Substitutions in a minibinder against a Xanthomonas pili assembly chaperone

The target is a pili assembly chaperone N-terminal domain-containing protein from Xanthomonas.

Target sequence: MKPWAAILITTALLCSSPAIAAGRLHVQLEQAAHSAQLPEQATRLQIVAQNDGDQAVELFDQSFPRLNRHGSMMNNVLSVRDASGNEAPYNGIYVNLEGAPEDTYVTIAPGQRLVITVDLQRNYRLKPGQTYTVSLRSPVLHLNRPRAAFADASRDALRAAWQQATANTVHVDAGHPGLTGARGVPARP

Starting binder sequence: MDLIDVIVELDKKNNIITFIGKDAKGGKPYTVKIIFENLGKRFPDFPPRKKVSAKQSKEMLDLIL

Computed backbone of the complex, before any changes:
């Protein structure tokens, strides 16, 4: 007889696309804009956290590069490696918080972004004229809904809801090899 | 970062400064430990251990962070 049930099932499935109100974090590393006349700026790195979603992102602050007022990183959250794969020594600070009952989050509103500019020369011991590969040491941890949406959730429950955002890798030159080494560059500054 | 009942321990040899206190809002125990180079140059006259006011604790943290 007639297969009316198949039509109804198909219609119900197509009509059930829920509105997905969520944050969506995209993280990108890029060389900061610089002038060829100011080659010392070539080791400035921008880390951009962009919320491409329609809800707030709550970014776990310890998983993202943060700077003190002097431009020092407060955790070693970047991987900075020379051509041999060896880590450049970290020259920033370490901040440890003990007894804090909650994690700290930075809110990124829908369509907004957080930009941090890191001076790699300040925060890592780089050898002039070498190229470095820079990436996040680990993913940026975040929530894809506003903190208020989690109400009374425990710290462990919030961490169970963590999402991970990876970033690209960038290559950064520590100076101008052609200008510094090509002509037996004078030793005087 | 607001701490009360703060004791600061300063280890110049290892470049460690520790703020042992309580969270000003809830009174819960809260410790901030910071490692950075040249700690002794930043606080040259600070003794190895001293109780400080909440205001001084905040000023010291603001110099570092």
């Amino acid at each position: 007889m007639k297969p009316w049930a198949a039509i109804l099932i198909t219609t119900a499935l197509l009509c059930s696309s829920p509105a997905i109100a969520a944050g969506r974090l995209h993280v990108q590393l890029e060389q900061a804009a610089h002038s060829a006349q100011l080659p010392e700026q070539a080791t400035r790195l921008q880390i951009v956290a962009q919320n491409d979603g329609d809800q707030a992102v709550e970014l776990f602050d310890q998983s993202f590069p943060r700077l003190n007022r002097h431009g020092s990183m407060m955790n070693n959250v970047l991987s900075v490696r020379d051509a041999s794969g060896n880590e450049a020594p970290y020259n920033g600070i370490y901040v440890n918080l003990e007894g804090a009952p909650e994690d700290t989050y930075v809110t990124i509103a829908p369509g907004q972004r957080l930009v941090i500019t890191v001076d790699l020369q300040r925060n890592y011991r780089l050898k002039p004229g070498q190229t470095y590969t820079v990436s996040l040491r680990s993913p940026v941890l975040h929530l894809n809904r506003p903190r208020a949406a989690f109400a009374d959730a425990s710290r462990d429950a919030l961490r169970a809801a963590w999402q991970q955002a990876t970033a690209n890798t960038v290559h950064v030159d520590a100076g101008h090899p052609g200008l510094t080494g090509a002509r037996g560059v004078p030793a005087r500054p | 970062m607001d701490l009360i009942d703060v004791i600061v321990e300063l280890d110049k040899k290892n470049n460690i400064i520790t703020f042992i206190g309580k969270d000003a809002k809830g009174g819960k125990p809260y410790t901030v430990k910071i490692i950075f180079e040249n700690l002794g140059k930043r606080f040259p006259d600070f003794p190895p251990r001293k109780k400080v006011s909440a205001k001084q604790s905040k000023e010291m943290l603001d110099l570092i962070l």

Every structure and every effect on binding described here is computed rather than measured.

1. What does p.Asp62Tyr do in the binder's helix? It is predicted to stabilize the complex. The binder's Asp62 touches the target only through a backbone hydrogen bond to Arg69. Tyrosine keeps that bond and also rests against the arginine. An aromatic ring offers a broad surface to a long arginine side chain, which may explain the gain. This variant becomes the parent, the design on which further substitutions are made.

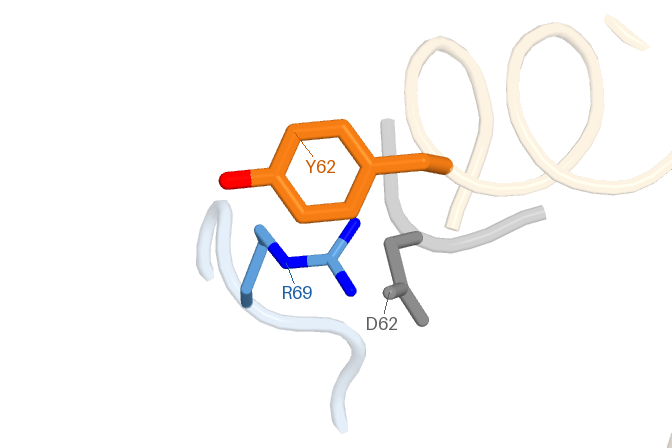
Close-up of p.Asp62Tyr beside target Arg69, with the old side chain gray, the new one orange and the target blue. The close-ups each come from a single predicted structure, whose polar contacts are dashed; the description keeps to bonds found in a majority of the models.

2. How does the parent respond to p.Thr31Lys + p.Glu37Ala, in its third strand and the following loop? The pair is predicted to be harmless but no real help, so the parent stays. Lys31 keeps threonine's backbone hydrogen bond with target Glu98 and adds packing and a salt bridge there. Ala37 gives up glutamate's faint contacts with target Asn91 and Arg125. Either the new salt bridge is worth little or the two substitutions offset each other.

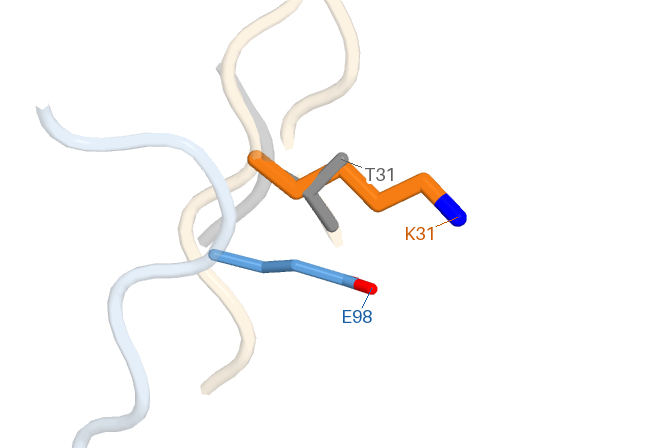
The p.Thr31Lys substitution beside target Glu98.

3. What about p.Lys33Arg + p.Glu37Lys, in the same strand and loop? Together they are predicted to be helpful, and both enter the parent. Arg33 retains the backbone bond with target Asn96 and forms a salt bridge with target Glu98. Lys37 hydrogen-bonds to target Asn91, which glutamate only grazed, although it brings a positive charge near target Arg125. The new polar contacts plausibly outweigh that repulsion, but neither substitution can be credited alone.

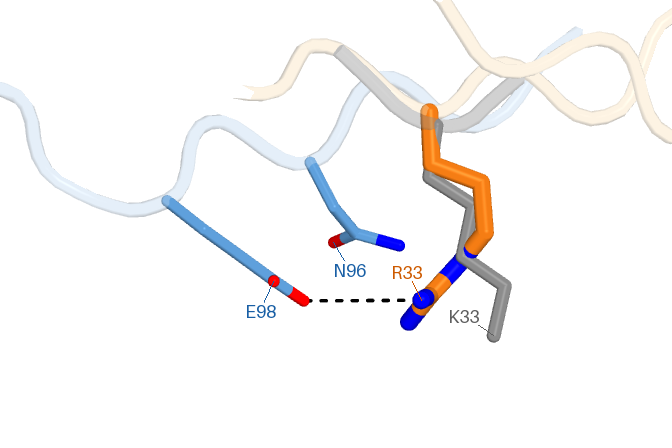
The p.Lys33Arg substitution with target Asn96 and Glu98.

4. What follows from p.Leu65Glu, at the binder's C-terminus? It is predicted to destabilize the complex severely and is dropped. Leu65 shares a backbone hydrogen bond with target Arg69 in the parent, and it lies against target Met74 in the starting design. The variant cannot be placed reliably on the target, so its contacts are unknown. A charged side chain may be a poor match for this partly nonpolar neighborhood.

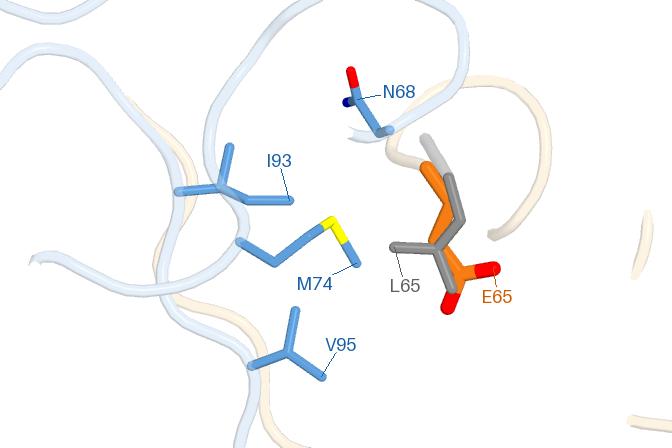
The p.Leu65Glu substitution with target Asn68, Met74, Ile93 and Val95.

5. How does the third strand take p.Thr31Phe? The substitution is predicted to be very harmful, and the parent keeps threonine. Phe31 preserves the backbone bond with target Glu98 and even adds packing against it, so the contacts do not explain the loss. One possibility is that threonine, which branches close to the backbone and favors strands, suits this spot beside a charged residue better than a large nonpolar ring does.

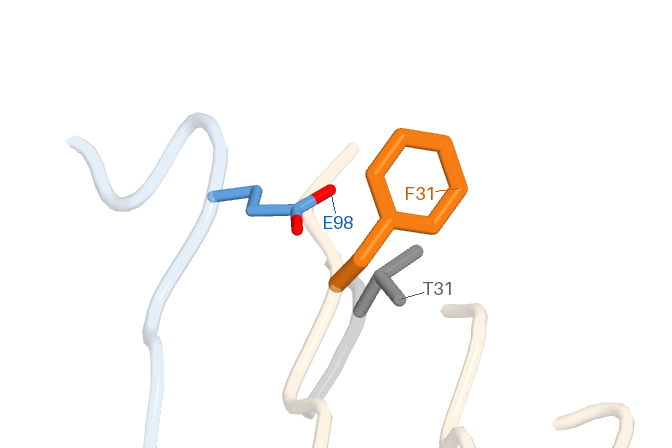
The p.Thr31Phe substitution beside target Glu98.

6. What happens when p.Arg33Ser + p.Tyr62Glu alters strand and helix together? This combination is predicted to destabilize the complex and is not kept. Ser33 holds the backbone bond with target Asn96 but loses the salt bridge to target Glu98. Glu62 makes a backbone hydrogen bond to target Arg69 in place of tyrosine's packing. Two side-chain interactions vanish at once, and either or both could account for the result.

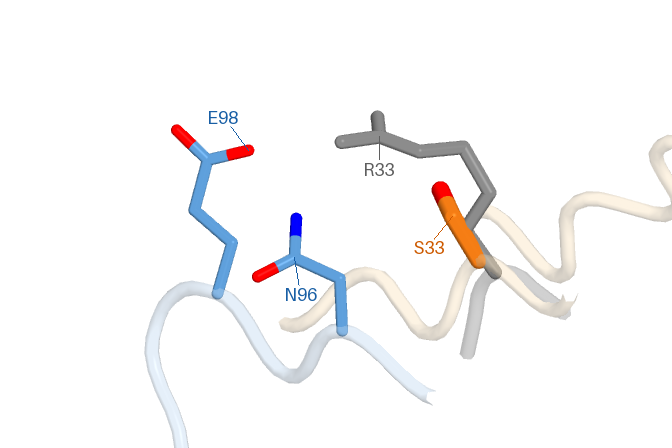
The p.Arg33Ser substitution with target Asn96 and Glu98.

7. What does p.Tyr62Asp, a return to the starting residue, do by itself? The reversal is predicted to be harmful, so Tyr62 stays. Where tyrosine leans against target Arg69, aspartate hardly reaches it. Opposite charges might look like the natural pairing, but in this parent the ring's packing appears to be worth more, in agreement with the first variant.

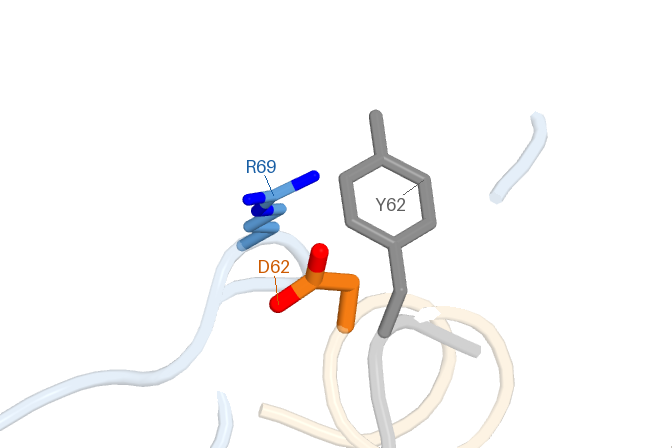
The p.Tyr62Asp substitution beside target Arg69.

8. How does p.Phe36Asp fare at the end of the third strand? It is predicted to stabilize the complex greatly, and this variant becomes the parent. Both phenylalanine and aspartate sit against target Ile93, so the local contact does not explain the gain. Elsewhere, binder Asp23 now touches target Pro101, binder Arg42 gains packing and a hydrogen bond with target His70, and binder Lys37 is no longer close to target Arg125. These scattered changes suggest that the binder settles a little differently on the target.

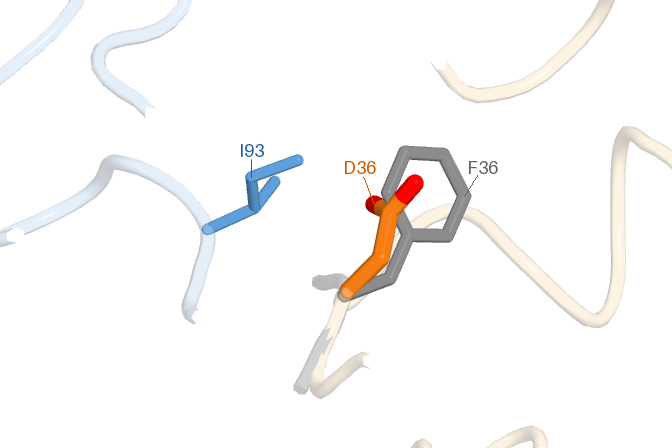
The p.Phe36Asp substitution beside target Ile93.

9. What is the effect of p.Ile35Val, one residue back along the strand? It is predicted to be very harmful, and the parent is retained. Ile35 both pairs its backbone with target Tyr94 and presses against that residue. With valine, no dependable arrangement of the complex emerges. Valine also favors strands and is just one carbon smaller, so the extra reach of isoleucine may be what matters, though there are no new contacts to confirm this.

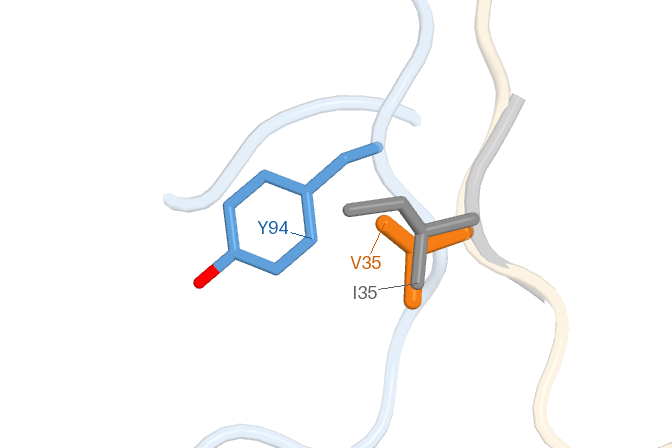
The p.Ile35Val variant laid onto the parent's pose, beside target Tyr94.

10. What comes of p.Tyr62Asn in the helix? The predicted effect is neutral, and the parent stays as it is. In this parent, Tyr62 meets target Arg69 through a backbone hydrogen bond, a second hydrogen bond and packing. Asn62 keeps only the backbone bond. Losing the other interactions at no clear cost suggests that the interface depends less on this side chain now that binder Asp36 is present.

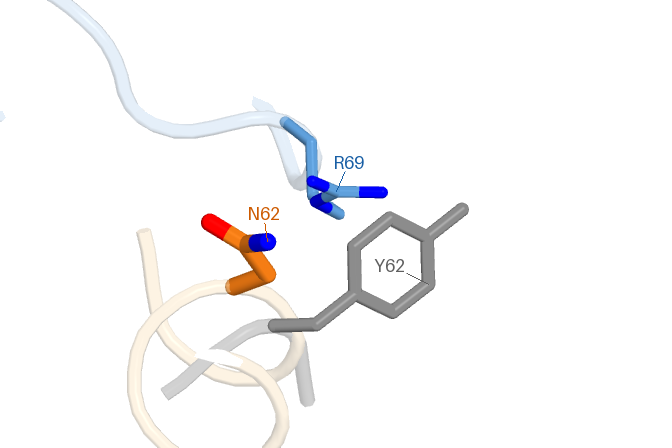
The p.Tyr62Asn substitution beside target Arg69.

11. How does p.Ile64Leu play out near the end of the helix? The swap is predicted to be harmless, with no gain to carry forward. Both residues make a backbone hydrogen bond to target Asn68, an interaction that need not depend on how the side chain branches. Binder Asp23 loses its contact with target Pro101, which hints that this contact contributes little on its own.

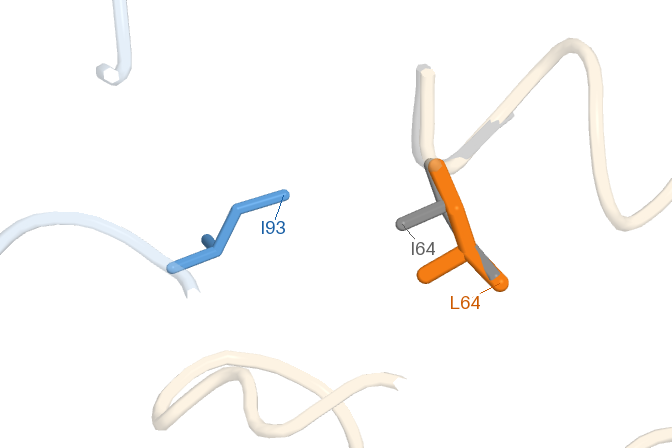
The p.Ile64Leu substitution with target Ile93.

12. What results from p.Arg42Leu + p.Tyr62Asp, in a loop and the helix? Predicted stability is about the same, and the parent is unchanged. Leu42 has no lasting contact with the target, whereas arginine lies against target His70 and hydrogen-bonds to it. Asp62 retains only the backbone bond to target Arg69. The Arg42 contacts arrived with p.Phe36Asp, yet they seem dispensable here, so they are unlikely to explain that large gain by themselves.

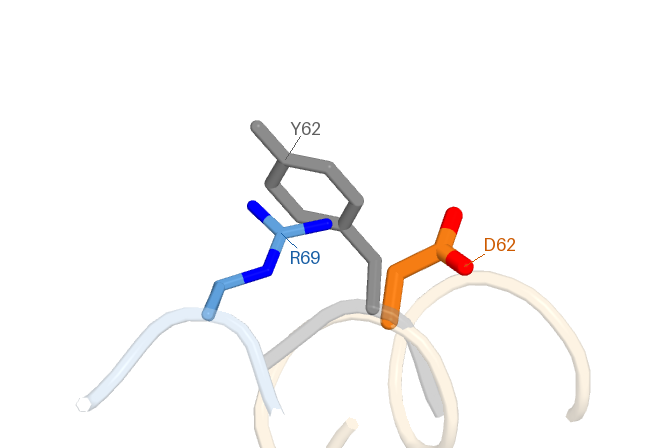
The p.Tyr62Asp substitution with target Arg69.

13. Where does p.Asp23Trp + p.Ile64Lys, in the second strand and the helix, leave the design? The pair is predicted to destabilize the complex sharply and is discarded. In the parent, Asp23 touches target Pro101 and Ile64 makes its backbone bond to target Asn68. The variant's placement is too uncertain to read contacts from. Tryptophan might crowd the target's loop, or lysine might disturb nonpolar packing around the helix, but the two effects cannot be separated.

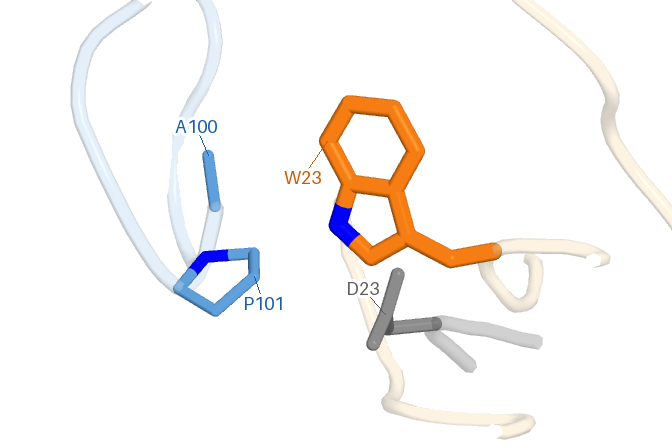
The p.Asp23Trp substitution with target Ala100 and Pro101.

14. What does p.Tyr62Asp do alone in the present parent? Here it is predicted to be harmless, though it brings no benefit and Tyr62 is kept. Aspartate preserves the backbone bond to target Arg69 while giving up tyrosine's packing and additional hydrogen bond. The same substitution is predicted to be harmful in variant 7, whose parent differs only in having Phe36. A residue's value can therefore depend on the rest of the binder.

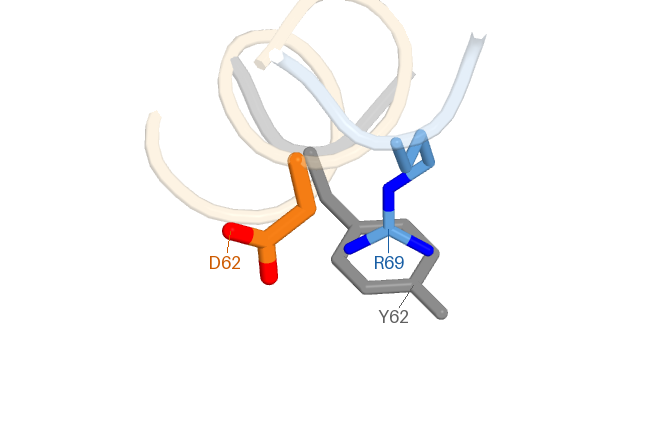
Target Arg69 beside the binder's p.Tyr62Asp substitution.

15. How does p.Arg33Ala affect the third strand's hold on the target? It is predicted to make little difference, and the parent stands. Ala33 makes the same backbone bond with target Asn96 as arginine. In this parent, Arg33 no longer shows its earlier salt bridge to target Glu98, so trimming the side chain probably removes little that the interface uses.

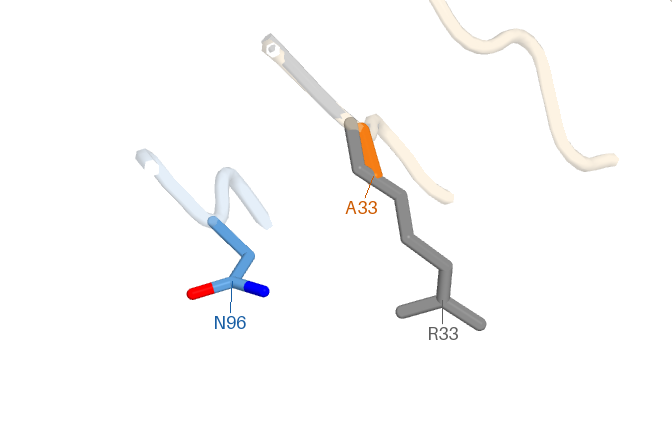
The p.Arg33Ala substitution beside target Asn96.

16. What happens at the C-terminus with p.Leu65Phe? This substitution is predicted to be very harmful and is set aside. Leucine's backbone bonds with target Arg69, while the phenylalanine variant has no trustworthy position on the target. Since a nonpolar ring fares badly here just as glutamate does, charge cannot be the whole story. Leucine's size and shape may suit the site, although the contacts do not establish why.

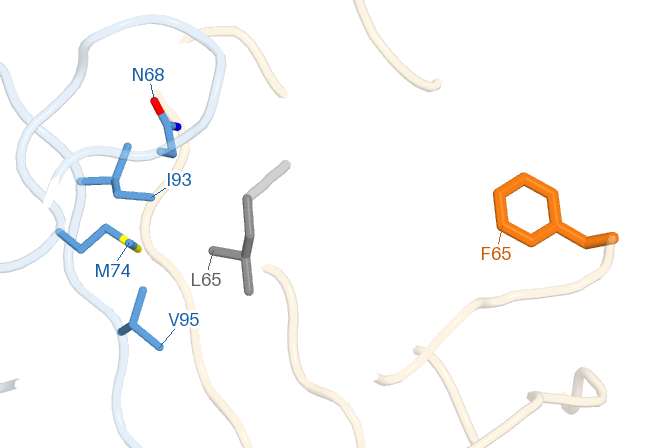
The p.Leu65Phe variant laid onto the parent's pose, with target Asn68, Met74, Ile93 and Val95.

17. What does p.Thr31Arg + p.Leu65Trp do to the strand and C-terminus? Together they are predicted to destabilize the complex, so neither is adopted. Arg31 keeps the backbone bond with target Glu98 and adds packing there. Trp65 keeps the backbone bond with target Arg69 and reaches target Met74 and Val95. These added contacts leave the loss unexplained. Fitting larger side chains may carry a cost, but it cannot be assigned to either position.

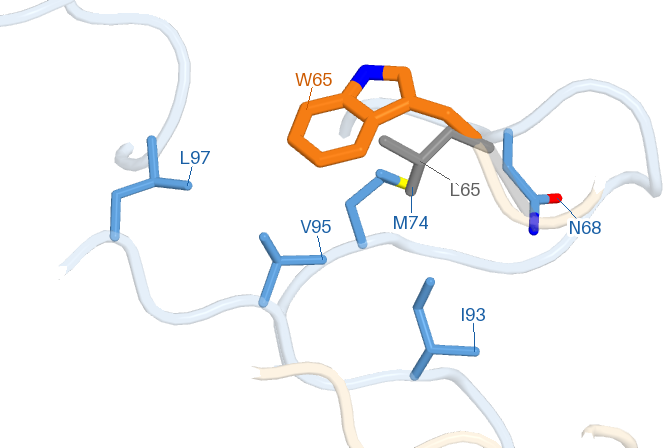
The p.Leu65Trp substitution with target Asn68, Met74, Ile93, Val95 and Leu97.

18. How do the neighboring strand substitutions p.Tyr30Lys + p.Thr31Tyr turn out? They are predicted to be very harmful, and the parent is kept. Tyr30 lies across target Leu97, Gly99 and Ala100, whereas Lys30 merely brushes target Glu98. Tyr31 retains the backbone bond with Glu98 and adds packing, while binder Asp23 loses touch with target Pro101. Removing the Tyr30 ring is a plausible cause, but variant 5 suggests that a ring at position 31 could also be responsible.

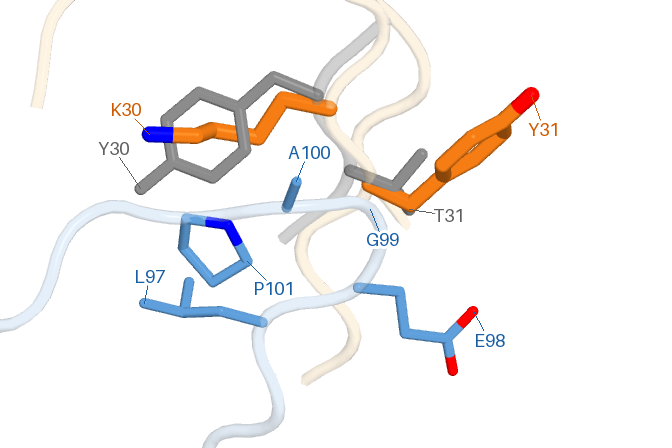
The p.Tyr30Lys + p.Thr31Tyr substitutions with target Leu97, Glu98, Gly99, Ala100 and Pro101.

The best design overall is variant 8, which carries p.Lys33Arg + p.Phe36Asp + p.Glu37Lys + p.Asp62Tyr. It is predicted to form a far more stable complex than the starting binder, and its interface is modelled with confidence.

Final binder sequence: MDLIDVIVELDKKNNIITFIGKDAKGGKPYTVRIIDKNLGKRFPDFPPRKKVSAKQSKEMLYLIL

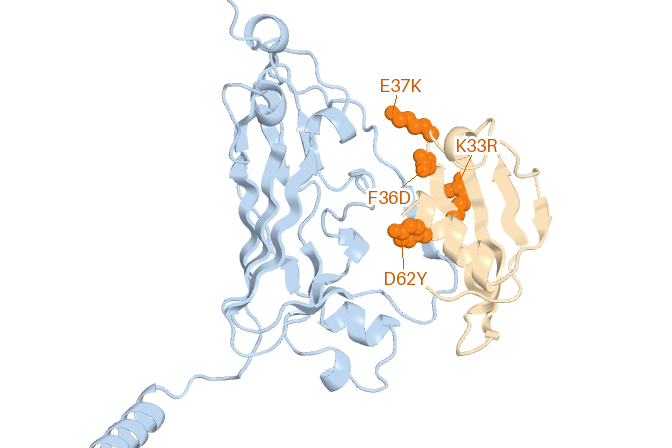
The whole final complex, with the target pale blue, the binder pale orange and the side chains that differ from the start shown as orange spheres.

The predictions favor a binder that lays a strand along the target's strand from Tyr94 to Glu98. Binder positions 31, 33 and 35 supply backbone hydrogen bonds to target Glu98, Asn96 and Tyr94, respectively. Aromatic and nonpolar side chains accompany this pairing: binder Tyr30 and Val32 meet target Leu97, Ile34 meets target Val95, and Ile35 meets target Tyr94. Isoleucine is strongly favored over valine at 35, and aspartate over phenylalanine at 36. Threonine suits 31, while 33 accepts arginine or alanine. Binder Lys37 adds a hydrogen bond to target Asn91, though its separate value is untested.

At a second patch, binder residues 62 to 65 make backbone hydrogen bonds to the target loop from Asn68 to His70. Here the predictions favor leucine at 65 and either isoleucine or leucine at 64. Tyrosine at 62 is predicted to help while Phe36 is present, but asparagine or aspartate serves about as well alongside Asp36. The predictions argue against phenylalanine at 31, valine at 35, and glutamate or phenylalanine at 65. Less certainly, because the evidence comes from paired substitutions, they also disfavor tryptophan at 23 or 65, arginine or tyrosine at 31, and lysine at 30 or 64.